Side-chain replacements in a minibinder against acylphosphatase

A tyrosine, set on a helix between an arginine and a histidine, is the landmark of this site on acylphosphatase from Cyanobacteriota. A glycine-rich loop runs just before it.

Target sequence: MEQIRAVIHGTVQGVGFRYHTCQTAQQLKVKGFVRNQPDATVEIVAMGTSDQLKALLHWAHQGPVGARVIGVETEPYVGSAHFDGFTIER

Starting minibinder, 91 residues: MSYEEKMEEIFEKYGIKASEETTGLFADDLINAAKASETKEEVREKVEEYVRFNAGYLKEYDGVNIPYDDEGFVSDLTDLVWEELKRRRAQ

Folding the sequences together gives this model.
């Protein structure tokens, strides 16, 4: 199990990004959360196998219809490791 | 009355059953979709785009049926979002 933090840059808020991220993560059985950040980015914190996280990040590089993703910055997540599922934060 | 509470009233008017969490996320996405708009007409375009693109996901994964083709619904959302944008810009 790995834990990552990803910050999604571009036109990524107000396009349903959080809904689609949550749906995709749940289909992949990835745990964590997604939220909008004050700097107009989207933050994803995710825990799963390496393959599950690669699939989630691959999707995040595309984003939903209406989004324009110009960058995805990924780093290891060093926070709390306990997640009961995948949730949307506001 | 807060922006989210006003959105709940619109949902009630159109018979849309959603949790406070889902209603709040919908409201938050709409204001973010429209936040760069300079006219009410631009707000309407962003509202129309958002509801049309996301109606399927709301139905399939949250069980929420929004009347995305209803002119009154889109107009009520546009009014609410436009007034909220003006309120936030005045602060």
């Amino acid at each position: 199990m790995e834990q990552i933090r990803a910050v999604i840059h571009g036109t990524v808020q107000g396009v349903g990004f959080r809904y689609h991220t949550c749906q995709t993560a749940q289909q992949l059985k990835v745990k964590g959360f997604v939220r909008n950040q004050p700097d107009a980015t989207v933050e994803i914190v995710a825990m799963g196998t390496s393959d599950q996280l690669k699939a989630l990040l691959h999707w995040a590089h595309q984003g939903p219809v209406g989004a324009r993703v110009i960058g995805v910055e990924t780093e290891p997540y060093v926070g709390s490791a306990h997640f009961d599922g995948f949730t949307i934060e506001r | 009355m807060s922006y989210e509470e006003k959105m709940e009233e619109i949902f009630e008017k159109y018979g849309i059953k959603a949790s406070e969490e889902t209603t709040g996320l919908f409201a938050d996405d709409l204001i973010n979709a429209a936040k760069a708009s300079e006219t009410k007409e631009e707000v309407r375009e962003k509202v129309e785009e958002y509801v049309r693109f996301n109606a399927g996901y709301l139905k399939e994964y949250d069980g929420v049926n929004i009347p995305y083709d209803d002119e009154g619904f889109v107009s009520d959302l546009t009014d609410l979002v436009w007034e909220e944008l003006k309120r936030r810009r005045a602060q």

Every structure and outcome here is computed, so each verdict comes from a prediction and none from an experiment. Each mutant is made from, and compared with, the baseline, meaning the best design so far.

1. Y61H, in binder helix 3, has a favorable predicted effect on binding and becomes the baseline. The starting design has no reliable placement on the target, whereas His61 hydrogen-bonds to target Gln23 and rests against it. The smaller polar ring may suit that amide better.

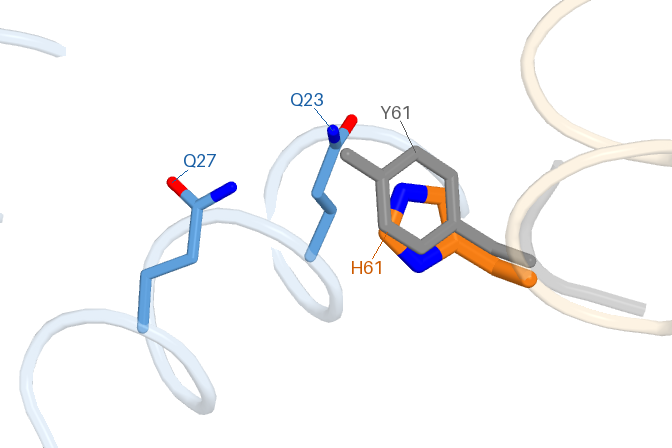
Y61H near target Gln23 and Gln27, with the old side chain gray, the new one orange and target residues blue. Each close-up shows one of several predicted models, with close polar atoms joined by dashes; the discussion ignores those that don't recur across predictions.

2. With E4K, in helix 1, modelled binding is severely impaired, so Glu4 stays. Glu4 forms a salt bridge with target Arg90, while the mutant cannot be placed with confidence. Reversing the charge probably turns attraction into repulsion.

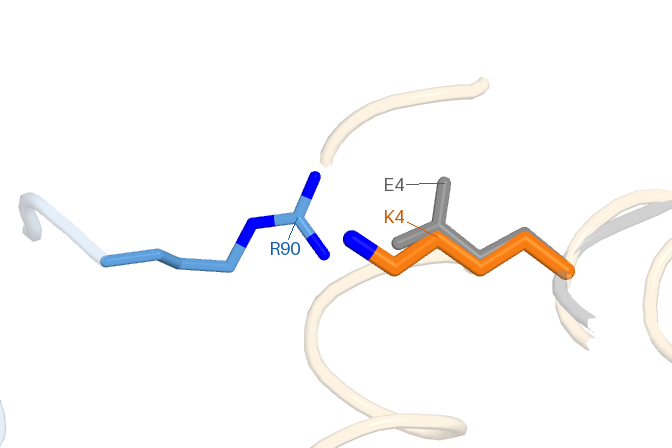
E4K overlaid on the baseline pose, beside target Arg90.

3. F26I, in helix 2, is predicted to make a better binder and is carried forward. Phe26 has a backbone hydrogen bond to target Tyr19. Ile26 makes no lasting target contact, but binder Asp62 now hydrogen-bonds to Tyr19 and packs against it, so the benefit may be indirect.

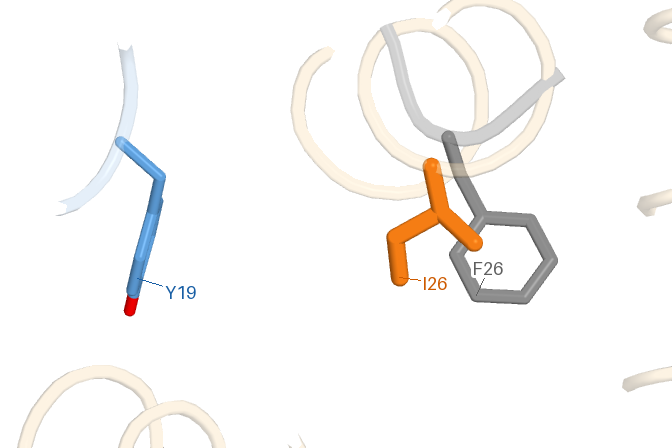
F26I with target Tyr19.

4. The D29E mutant, altered in helix 2, is expected to bind far less avidly and is dropped. Asp29 lies against target Gly14 and pairs with Arg18. Glu29 keeps that salt bridge but trades the packing for hydrogen bonds to the backbone of target Val15 and Gly16. The extra methylene probably spoils a close fit.

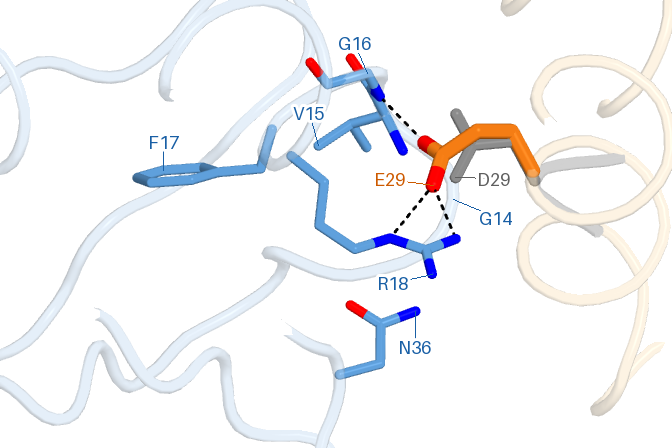
D29E with target Gly14 through Arg18 and Asn36.

5. The computed effect of D29H is strongly unfavorable, and Asp29 stays. Its contacts with target Gly14 and Arg18 give way to an uncertain binding arrangement. Taken with the glutamate result, this suggests that the position needs both negative charge and short reach.

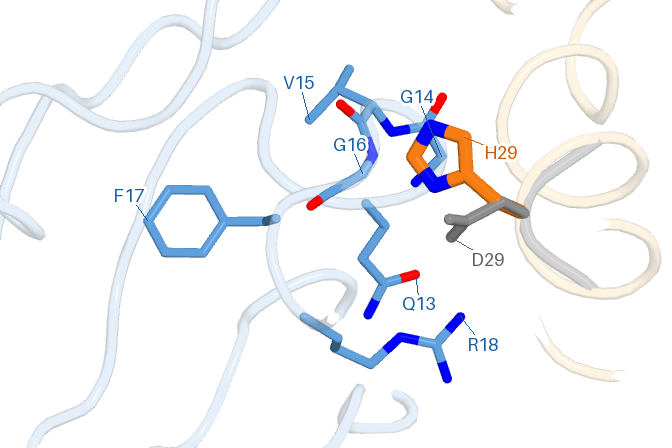
D29H overlaid on the baseline pose, with target Gln13 through Arg18.

6. Predicted binding under Y50F, in helix 3, is greatly impaired, so the baseline stands. Tyr50 sits against target Gly14 and Val15, whereas Phe50 only grazes Gly14 and Gly16. Binder Asp62 also loses its hold on target Tyr19. The hydroxyl may help seat the ring.

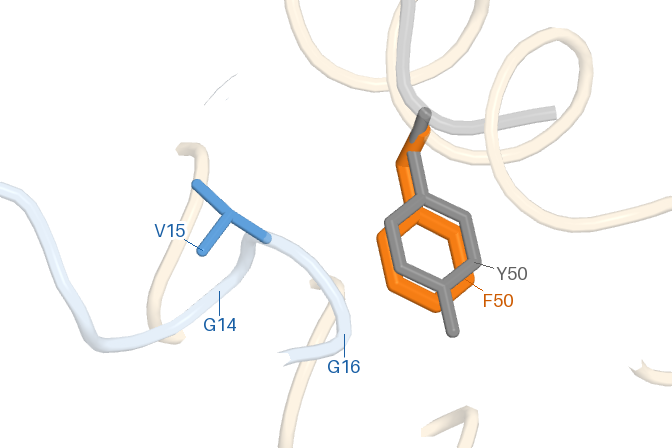
Y50F with target Gly14, Val15 and Gly16.

7. Against the baseline, F53N in helix 3 is predicted to give a better binder, and it is kept. Phe53 covers target Val65 and Gly66, while Asn53 touches only Val65. The contacts do not explain the gain, though a small polar group may be easier to accommodate beside this loop.

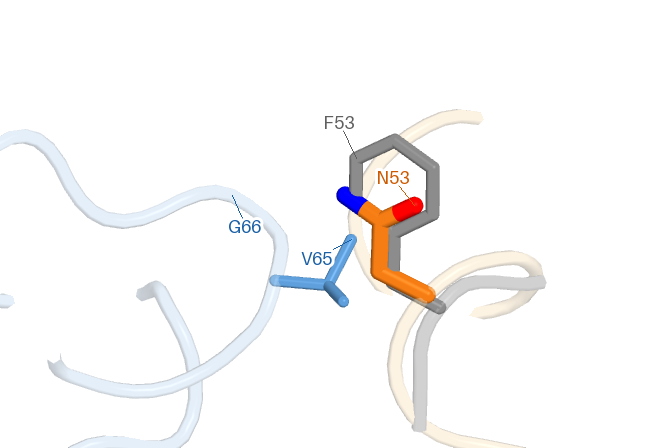
F53N with target Val65 and Gly66.

8. The L58F mutant, changed in helix 3, is expected to bind about as the baseline does, and Leu58 is retained. Both side chains lean on target Tyr19, suggesting that either an aliphatic or an aromatic surface can serve.

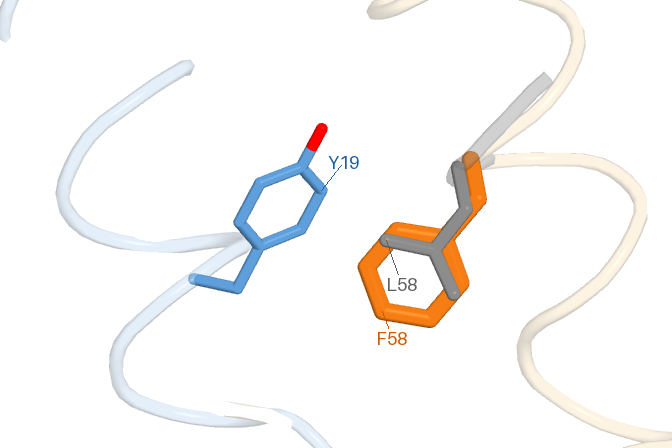
L58F with target Tyr19.

9. K35A, in helix 2, has an unfavorable predicted effect and is set aside. Lys35 donates a hydrogen bond to target Gln13, while alanine has no persistent contact. A methyl group lacks both the reach and the donor, which plausibly accounts for the decline.

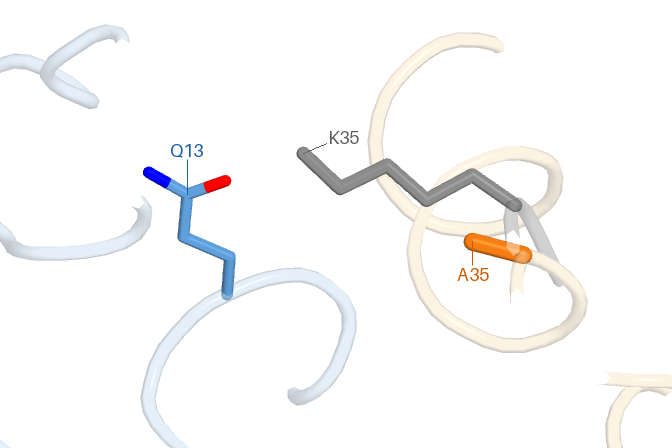
K35A with target Gln13.

10. Under D62Y, in helix 3, modelled binding is roughly preserved, and Asp62 stays. Both residues pack against target Tyr19 and hydrogen-bond to it, Tyr62 to its backbone. Binder Asp28, Asp29 and Asn32 gain contacts with target Arg90, Gly16 and Gln13, respectively, while binder Leu25 and Asn54 lose theirs with Tyr19 and His20. These shifts may cancel out.

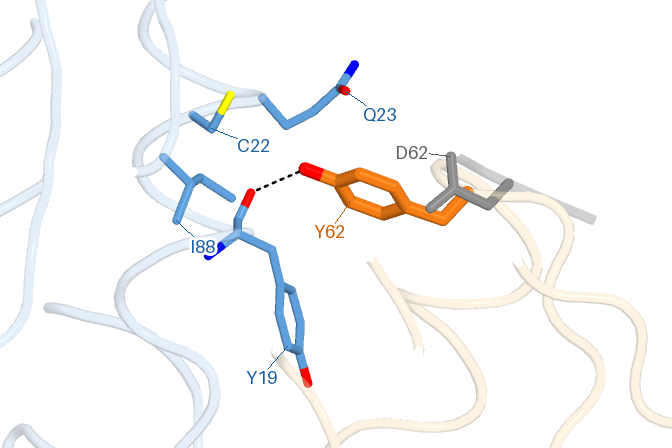
D62Y with target Tyr19, Cys22, Gln23 and Ile88.

11. Y50H is predicted to leave a much poorer binder and is discarded. His50 still touches target Val15 and swaps packing against Gly14 for a hydrogen bond to its backbone. Binder Asp29 gains a bond to the target Gly16 backbone, but binder Leu25 leaves target Tyr19. The new bonds apparently cannot replace the larger ring's fit.

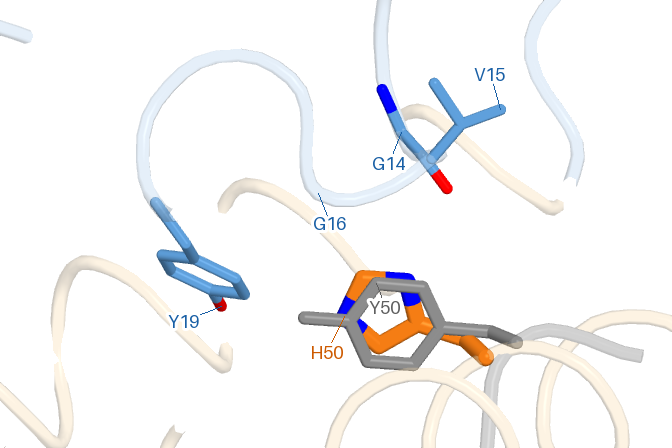
Y50H with target Gly14, Val15, Gly16 and Tyr19.

12. The Y57I mutant, altered in helix 3, is expected to bind more avidly and becomes the baseline. Like tyrosine, Ile57 contacts target Tyr19, His20 and Gln23. Elsewhere, binder Asp28 gains a salt bridge to target Arg90, Asn32 meets target Gln13, and Glu60 hydrogen-bonds to target Gln23. Binder Asn53 and His61 stop packing against target Val65 and Gln23, respectively. The compact side chain may let the helices settle differently.

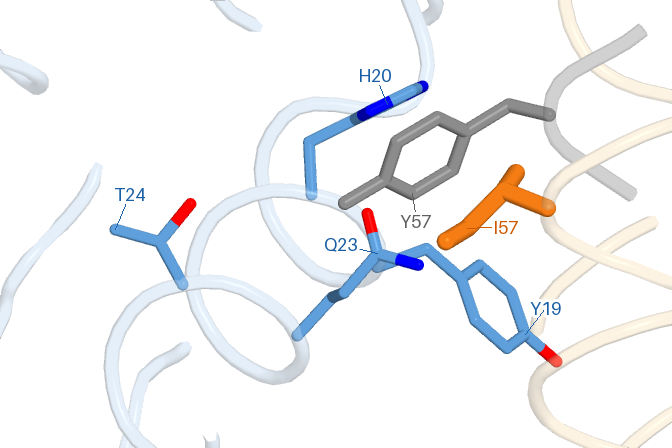
Y57I with target Tyr19, His20, Gln23 and Thr24.

13. For L58E, the computed effect is highly unfavorable, so Leu58 remains. Leucine rests on target Tyr19, but glutamate finds no stable partner. Among other shifts, binder Asp28 loses target Arg90 and Ile57 loses target His20. Since phenylalanine is tolerated, the requirement is probably a nonpolar surface.

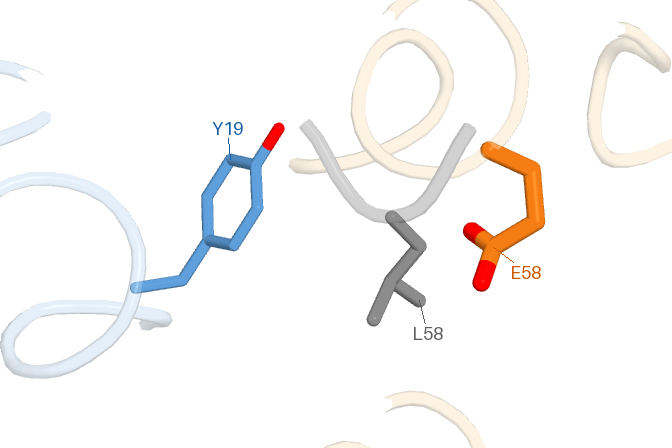
L58E with target Tyr19.

14. With T22F, in helix 2, predicted binding is sharply impaired, and Thr22 is kept. Threonine only brushes target Tyr19, while phenylalanine packs against it. Binder Asn53 regains target Val65, but Leu25 and Asp28 lose target Arg90, and His61 loses target Cys22. The added bulk may displace its neighbors.

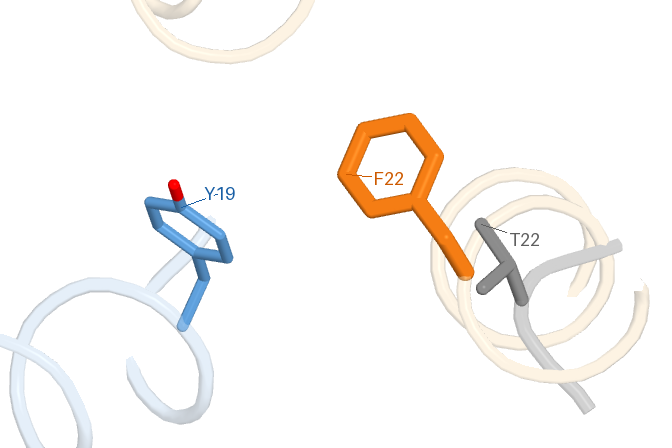
T22F with target Tyr19.

15. Y50K is predicted to make a far poorer binder and is not adopted. Tyr50 lies against target Gly14 in this baseline, and the mutant has no dependable docking position. A flexible, charged chain seems a poor substitute for a flat ring against glycine.

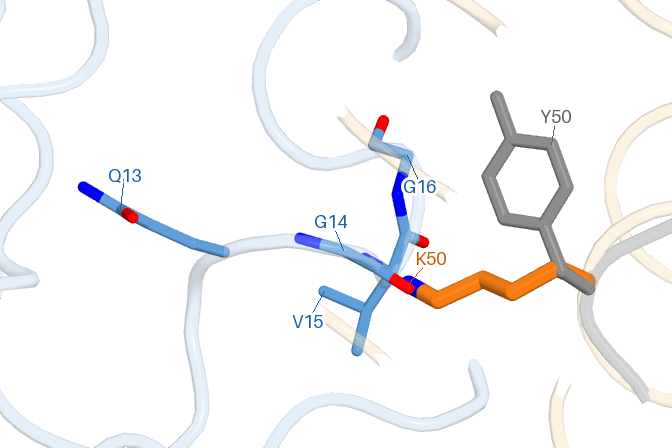
Y50K overlaid on the baseline pose, with target Gln13 through Gly16.

16. The D28Y mutant, changed in helix 2, is expected to bind much less avidly, so Asp28 stays. Aspartate forms salt bridges with both target Arg18 and Arg90, while the mutant yields no convincing complex. A neutral ring presumably cannot hold two positive groups as a carboxylate does.

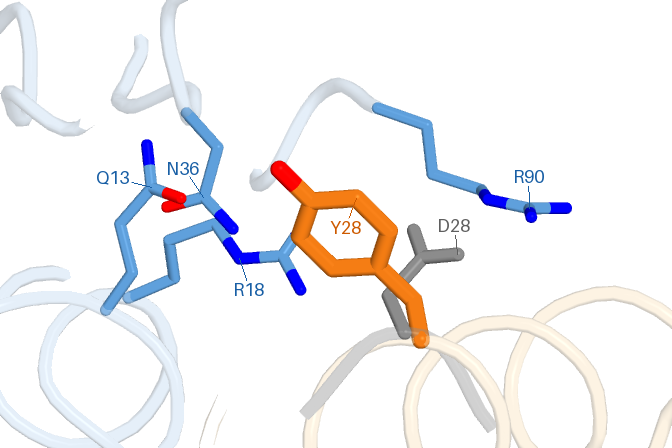
D28Y overlaid on the baseline pose, with target Gln13, Arg18, Asn36 and Arg90.

17. D28W has a strongly unfavorable predicted effect, and the baseline stands. It removes the acid that bridges target Arg18 and Arg90, leaving the binder's placement uncertain. Aromatic rings can stack with arginine, but lost charge, added bulk or both seem to outweigh that here.

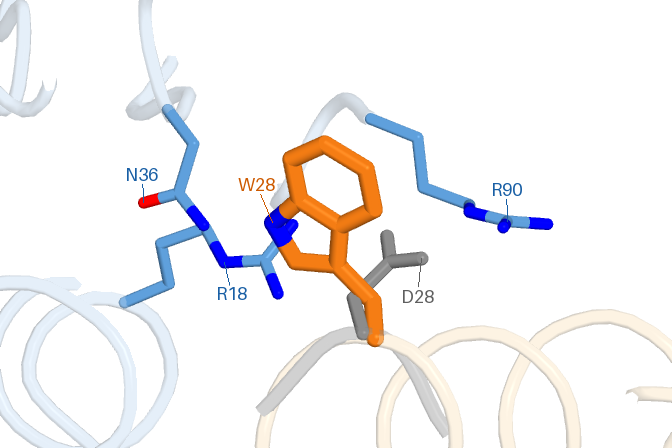
D28W overlaid on the baseline pose, with target Arg18, Asn36 and Arg90.

The best design in the series is Y61H+F26I+F53N+Y57I. Its predicted binding ranks far above that of the start, and its interface is modelled with confidence.

Final sequence: MSYEEKMEEIFEKYGIKASEETTGLIADDLINAAKASETKEEVREKVEEYVRNNAGILKEHDGVNIPYDDEGFVSDLTDLVWEELKRRRAQ

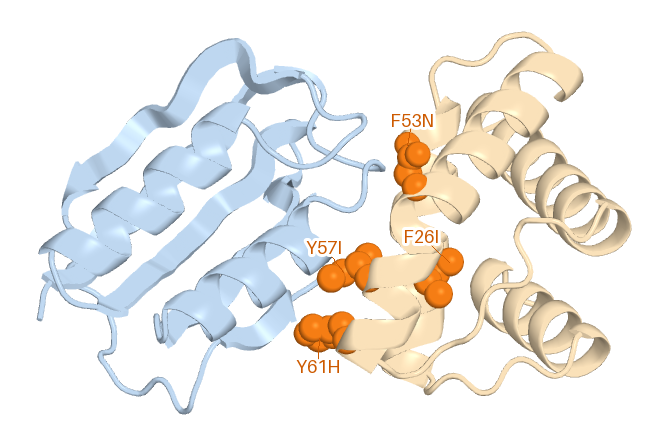
The final complex, with the target pale blue, the binder pale orange and side chains that differ from the start as orange spheres.

For this target, the predictions favor acids facing its arginines: binder Glu4 at Arg90, Asp29 at Arg18, and Asp28 between the two. Along the target's Gln13 and Gly14, they favor the short Asp29 and the full ring and hydroxyl of Tyr50, with binder Asn32 and Ala33 alongside. Binder Lys35 is preferred to alanine, although it has no steady contact in the final complex.

Around target Tyr19, the favored binder offers nonpolar Leu25, Ile57 and Leu58, joined by His61 and Asp62, while its Asn54 and Glu60 hydrogen-bond to target His20 and Gln23. Phenylalanine at binder position 58 and tyrosine at 62 are tolerated, but smaller residues outrank the original aromatics at 26, 53, 57 and 61. The predictions argue against a positive charge at 4, a bulky ring at 22 or 28, a longer acid or histidine at 29, an acid at 58, and giving up the tyrosine at 50, even for a new hydrogen bond.